Designing a minibinder for a cyanobacterial MSMEG_0570 family protein

The target is an MSMEG_0570 family protein from Cyanobacteriota, possibly a single domain of it. Its binding site combines a cluster of aromatic side chains, on a helix and the following loop, with charged residues nearby.

Target sequence: MPEIKFLIEWPDGSRQTCYSPSLVVKKYFTPGEEYDLEDFLNRSETALQTASDRFFEAYGFSCSRAWGQFQDIKTQAAQYKNLDNPKVRFLQFQEAQN

Starting minibinder, 89 residues: SLLRRAIRREIRRTKRELRKLARRAARYNPNARRILREANRYLRKLNRMAKGMSRRMQRNLLRMLKLIRRMAQKGTDIAPIASILRAAV

In silico complex, binder last:
Amino acid sequence: MPEIKFLIEWPDGSRQTCYSPSLVVKKYFTPGEEYDLEDFLNRSETALQTASDRFFEAYGFSCSRAWGQFQDIKTQAAQYKNLDNPKVRFLQFQEAQN
Amino acid sequence: SLLRRAIRREIRRTKRELRKLARRAARYNPNARRILREANRYLRKLNRMAKGMSRRMQRNLLRMLKLIRRMAQKGTDIAPIASILRAAV
């Protein structure tokens, strides 16, 4: 089960590289697309929970890294909650490399 | 406890199989030894974490370690195993 990274851009232009233990996150985001902050958070939670569930189904043990990634996203998002109509741009997926 | 001893034993067995896999993989993966060192670091961390796990979590860990050892015995590349261990720590 391959892990994947993805790059996003916060409303202030800063960028964050995020992690998922499963490619299933590709079902929740389209590269180049902008999402309302609340929509982005909901998609991220669902995507990372689904990826974590698939990891558990495959290996019988929990993926702590997926939970940590969502918590980090949630923490970073809090900085922008008071902006007028904040948007997050999904930039690209980054496939696993050695 | 019996379960903690089983986990320690399975970690030793998994390290042996990973060393064998890394030697096989070194012929075509120049990062095989580095990846082996990473995987061993994750296994040591899981061993330390096991002390604080519930019995259910310890059983789950043992099941995953057995699966990983089997993957290492049959495997062609060590990188996927390191990714699994990295996700678990």
């Amino acid at each position: 089960m391959p892990e994947i990274k993805f790059l996003i851009e916060w409303p202030d232009g800063s960028r964050q590289t995020c992690y998922s233990p499963s490619l299933v996150v590709k079902k929740y985001f389209t590269p180049g697309e902008e999402y309302d902050l609340e929509d982005f958070l909901n998609r991220s939670e669902t995507a990372l929970q689904t990826a974590s569930d698939r990891f558990f189904e495959a290996y019988g043990f929990s993926c702590s890294r997926a939970w940590g990634q969502f918590q980090d996203i949630k923490t970073q998002a809090a900085q922008y909650k008071n902006l007028d109509n904040p948007k997050v741009r999904f930039l690209q997926f980054q496939e696993a490399q050695n | 406890s019996l379960l903690r001893r089983a986990i320690r034993r399975e970690i030793r067995r998994t390290k042996r199989e990973l060393r064998k896999l890394a030697r096989r993989a070194a012929r075509y993966n120049p990062n095989a030894r580095r990846i082996l060192r990473e995987a061993n670091r994750y296994l040591r961390k899981l061993n330390r974490m096991a002390k604080g796990m519930s019995r259910r979590m310890q059983r789950n860990l043992l099941r995953m370690l057995k699966l990983i050892r089997r993957m290492a015995q049959k495997g062609t590349d060590i990188a996927p195993i390191a990714s699994i261990l990295r996700a678990a720590v």

All structures and binding outcomes here are computational predictions, not measured results.

At the start, the binder's M53, L61, M64 and A88 gather around target F61. Binder M64, L67 and I84 meet target Y59, while I84 and A87 rest against target F55. The binder's tail hydrogen bonds to target S64, and its R86 lies against target R65 and forms a salt bridge with target E3. Each round mutates the best design so far, called the parent sequence, and is compared with it.

Round 1 tries I35→T + M64→I, and by the model the result is far less likely to bind. In the parent, I35 on helix 2 only grazes target N98, while M64 on helix 3 lies against target Y59 and F61. The variant has no reliable pose. Isoleucine branches close to the backbone and may fit those rings poorly, though the polar threonine could also unsettle the binder's fold.

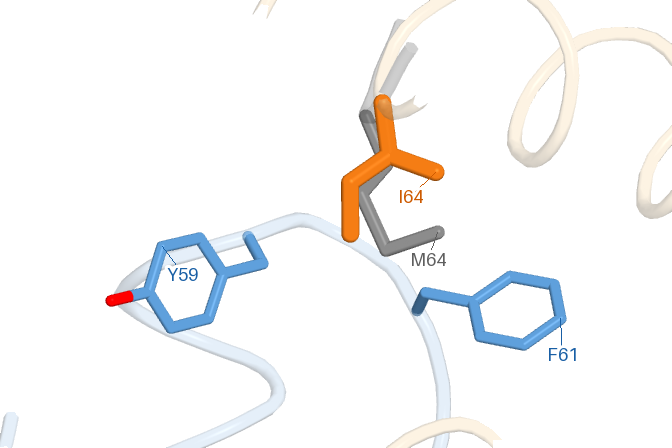
M64→I beside target Y59 and F61, with the old side chain in gray, the new one in orange and target residues in blue. Here and below, any dashes link polar atoms that lie close in one sampled model; the description keeps to bonds found in a majority of the models.

Round 2 brings N60→Q + M64→F, which the model finds more likely to bind. On helix 3, N60 only skims target F56, G60 and F61, whereas the longer glutamine settles against F56. F64 keeps methionine's partners, target Y59 and F61, plausibly gaining from ring-to-ring packing, and binder L46 now reaches target F61 too. Neither mutation can be credited alone, and both enter the parent sequence.

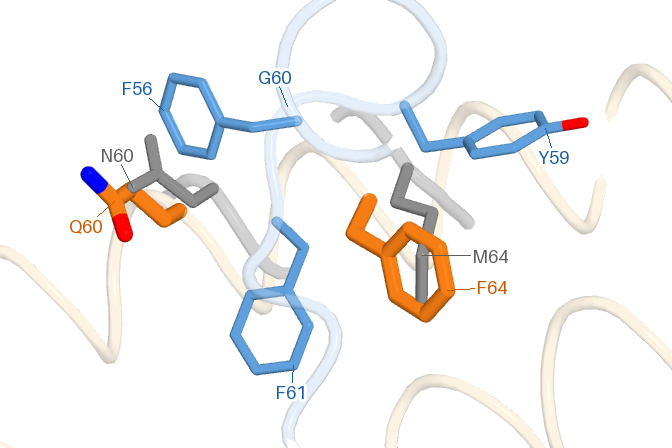
N60→Q and M64→F with target F56, Y59, G60 and F61.

In round 3, L61→E + A88→L makes predicted binding far less likely. Both original residues touch target F61, and A88, on helix 4, also makes a backbone hydrogen bond to target S64. The model cannot place the variant with confidence. A charge against an aromatic face could be responsible, as could a leucine crowded into an alanine's space.

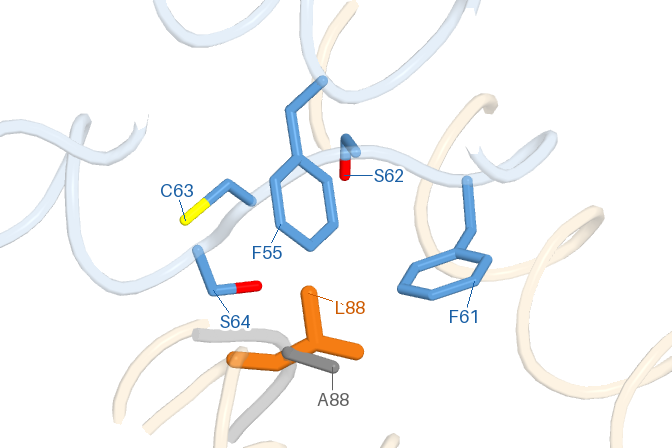
A88→L among target F55, F61, S62, C63 and S64.

Round 4 tests A87→W, and the model rates it less likely to bind. Alanine touches target F55 and pairs its backbone with those of target S64 and R65. Tryptophan keeps all that and spreads across target E3, Y19, S20, P21, C63 and R65. The contacts do not explain the loss, but they show that touching more surface need not help. A87 stays.

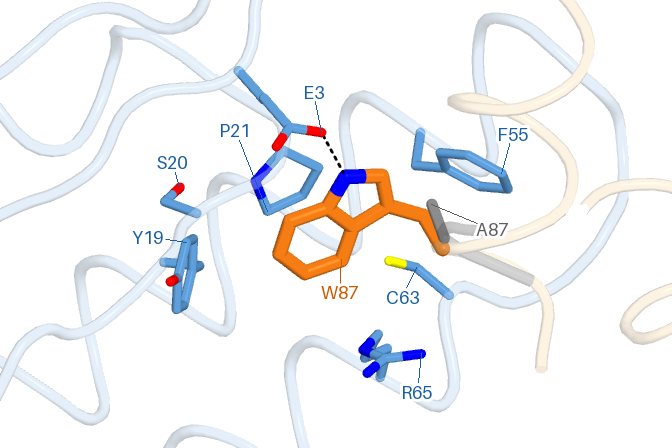
A87→W with target E3, Y19, S20, P21, F55, C63 and R65.

Round 5 combines M53→W + L67→H, leaving the design far less likely to bind in the model. In the parent, M53 reaches from a loop to target F61, and L67 on helix 3 leans on target Y59. No dependable pose emerges afterward. Tryptophan may be too bulky or histidine too polar, and the pair cannot tell us which.

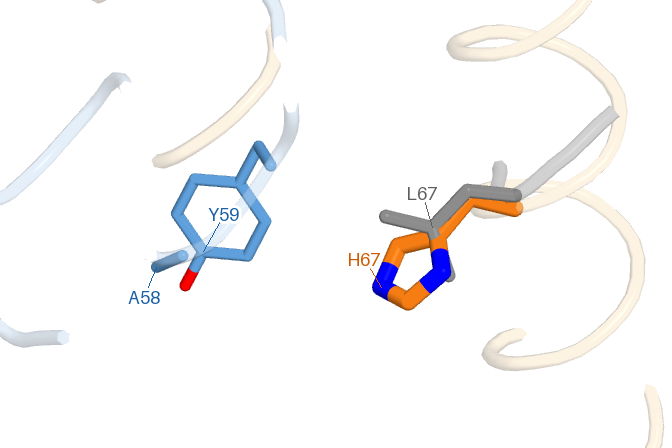
L67→H next to target A58 and Y59.

Round 6 makes the mutation S83→R, and the modelled likelihood of binding rises. On helix 4, serine's hydrogen bond to target E3 gives way to an arginine lying against the same glutamate. A long, positive side chain plausibly suits this acidic neighbor, although no salt bridge is seen. R83 joins the parent sequence.

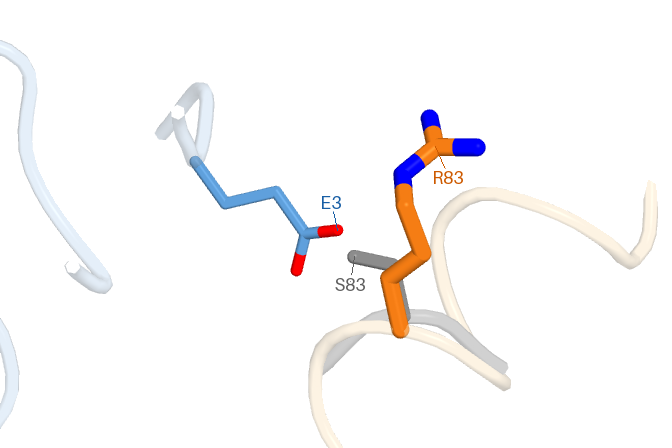
S83→R beside target E3.

With N31→E in round 7, the design is about as likely to bind as before, by the model. Neither side chain at this helix 2 position holds a lasting contact with the target, which probably explains why the added charge matters so little. The parent keeps N31.

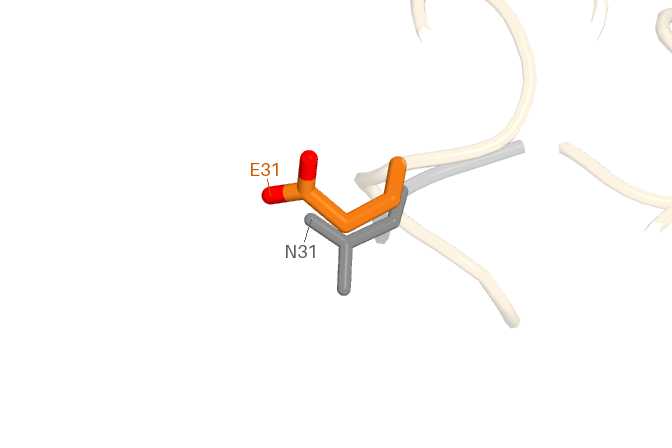
N31→E, with no target residue near enough to draw.

Round 8 introduces R86→P, which is predicted to be far less likely to bind. The parent's R86 rests against target R65, despite the nearby positive charges of that residue and target K5. The variant docks differently, with P86 against target F56. Proline lacks both arginine's reach and the backbone hydrogen that a helix relies on, so it may distort the end of helix 4.

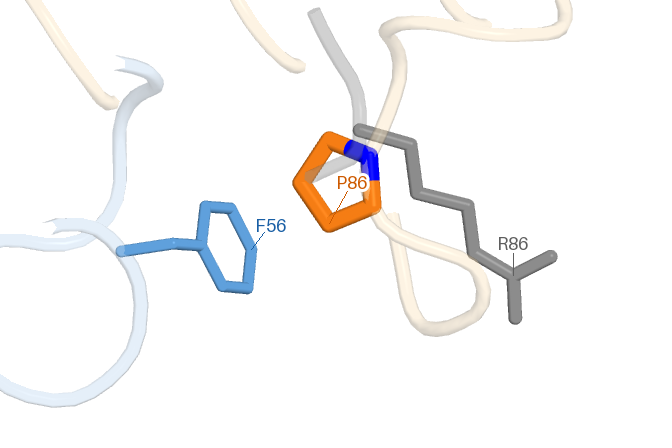
R86→P near target F56, with the old binder laid onto the new pose.

Round 9 tries F64→I, and the model judges binding far less likely. Isoleucine still touches target Y59 and F61, but binder Q60 loses target F56 and binder L67 loses target Y59. A regained salt bridge between binder R86 and target E3 does not compensate. The shorter, branched side chain seems to support the surrounding packing poorly, which may also account for round 1.

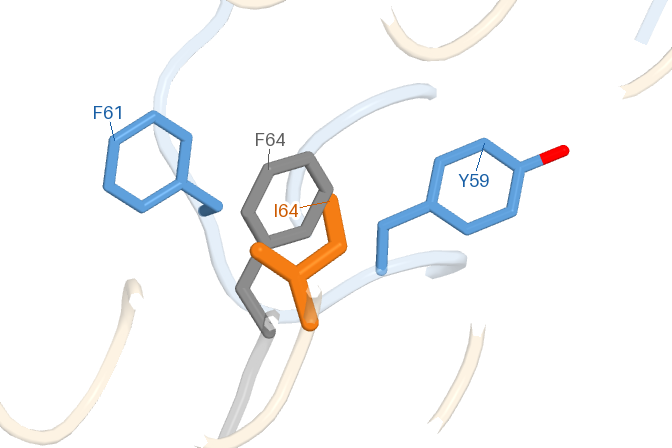
F64→I against target Y59 and F61.

Round 10 pairs L61→E + R86→K, and the computed chance of binding drops sharply. The parent's L61 contacts target F61 and its R86 contacts target R65, but the variant has no trustworthy placement. Lysine preserves the charge, and glutamate at 61 also appears in round 3, so suspicion falls on putting an acid into hydrophobic packing. Neither round isolates it, however.

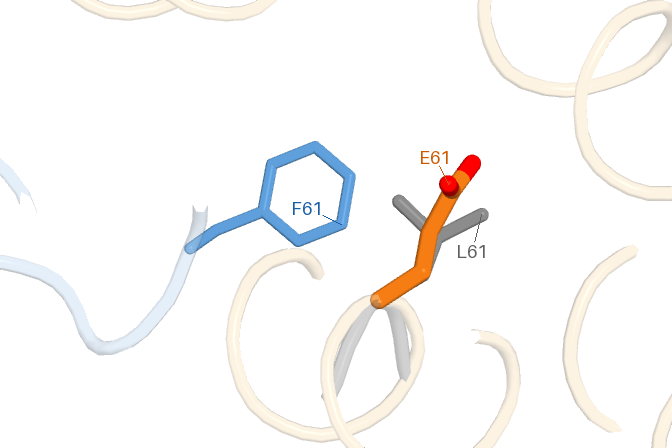
L61→E beside target F61, with the variant laid onto the earlier design's pose.

In round 11, Q60→L + P80→E gives a design more likely to bind, according to the model. Q60, by now touching target F56 and F61, becomes a leucine that contacts only F61, and binder M57 joins it on that ring. On helix 4, P80 has no stable contact, while E80 just brushes target M1 and Y59. Better hydrophobic cover or a more regular helix could each explain the gain. Both mutations are carried forward.

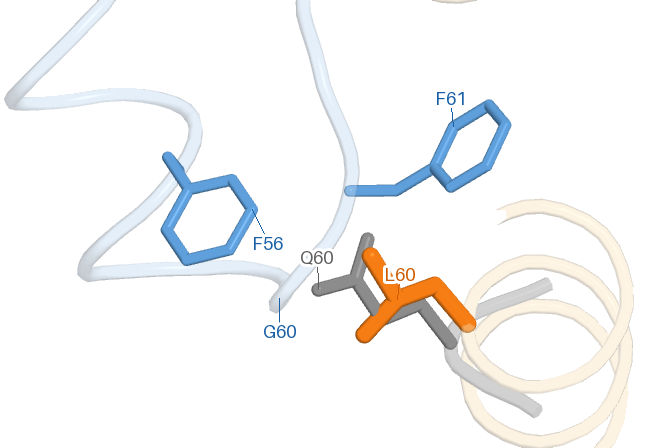
Q60→L with target F56, G60 and F61.

Round 12 tests L60→M + R86→P, which comes out far less likely to bind in the model. These replace the leucine against target F61 and the arginine against target R65, and no convincing pose remains. Proline is the likelier cause, given its effect alone in round 8, so we learn little about methionine at 60.

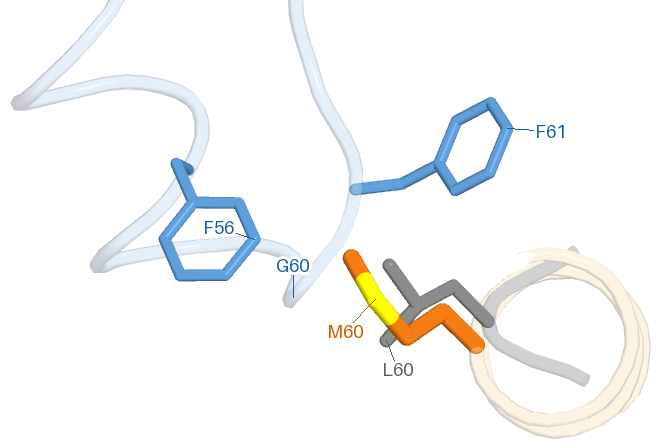
L60→M with target F56, G60 and F61.

Round 13 makes the mutation R83→A, lowering the predicted likelihood of binding. Where arginine lies against target E3, alanine hardly reaches it. Together with round 6, this suggests that length, positive charge or both are useful here, and R83 stays.

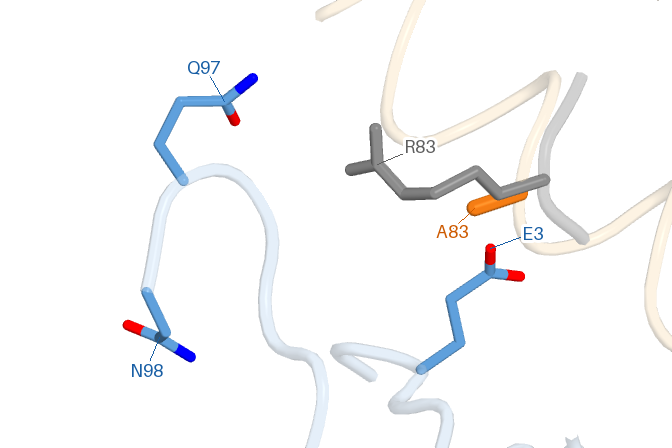
R83→A near target E3, Q97 and N98.

In round 14, L67→M leaves the modelled chance of binding essentially unchanged. Methionine sits against target Y59 as leucine does, so this position appears to accept either medium-sized hydrophobic side chain. The parent sequence retains leucine.

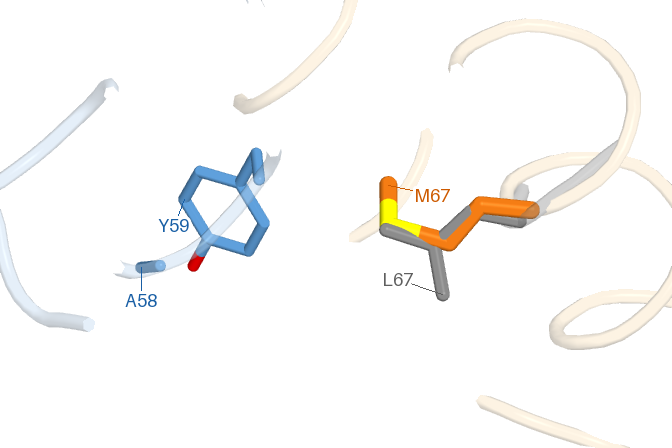
L67→M next to target A58 and Y59.

Round 15 tries R83→L + I84→W, and the model finds the variant far less likely to bind. In the parent, R83 meets target E3 and I84 nestles against target F55 and Y59. With no reliable new pose, the cause is uncertain: leucine removes a positive charge beside an acid, and tryptophan may be too large for isoleucine's place.

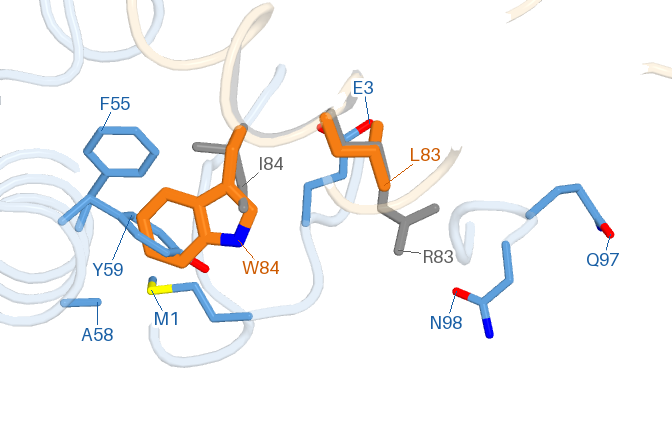
R83→L and I84→W near target E3, F55 and Y59, with the variant laid onto the earlier design's pose.

Round 16 combines F64→M + I84→H, making binding far less likely by the model. The parent's F64 and I84 together cover target F55, Y59 and F61, and the variant cannot be placed confidently. Methionine at 64 is compatible with the starting pose, which points toward the more polar histidine, though losing the phenylalanine may contribute.

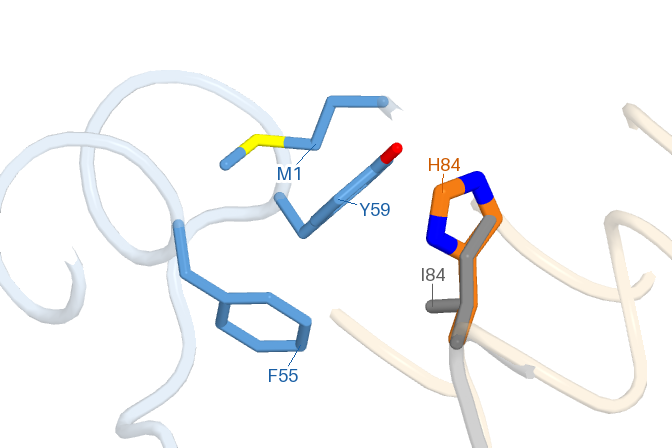
I84→H near target M1, F55 and Y59, with the variant laid onto the earlier design's pose.

The best design overall is the one from round 11, which differs from the start by N60→L + M64→F + P80→E + S83→R. By the model it is far more likely to bind than the starting design, and its interface is predicted with confidence.

Final sequence: SLLRRAIRREIRRTKRELRKLARRAARYNPNARRILREANRYLRKLNRMAKGMSRRMQRLLLRFLKLIRRMAQKGTDIAEIARILRAAV

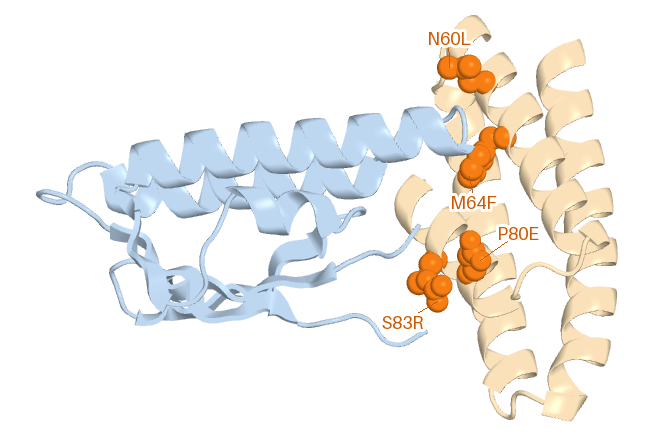
The whole final complex, with the target in pale blue, the binder in pale orange and side chains that differ from the start as orange spheres.

Against this target, the predictions favor a hydrophobic surface fitted to the aromatic cluster. Binder M53, M57, L60, L61, F64 and A88 surround target F61, binder F64, L67 and I84 cover target Y59, and binder I84 and A87 cover target F55. Phenylalanine is strongly preferred to isoleucine at binder position 64, while 67 takes leucine or methionine. On helix 4, the favored arrangement has arginine at 83 against target E3, arginine at 86 along target R65, and small alanines at 87 and 88, whose backbones between them hydrogen bond to target S64 and R65.

The predictions argue directly against isoleucine at binder position 64, a short side chain at 83, proline at 86 and tryptophan at 87. They also caution against glutamate at 61, histidine at 67 or 84, and extra bulk at 53, 84 or 88, although that evidence comes only from paired mutations.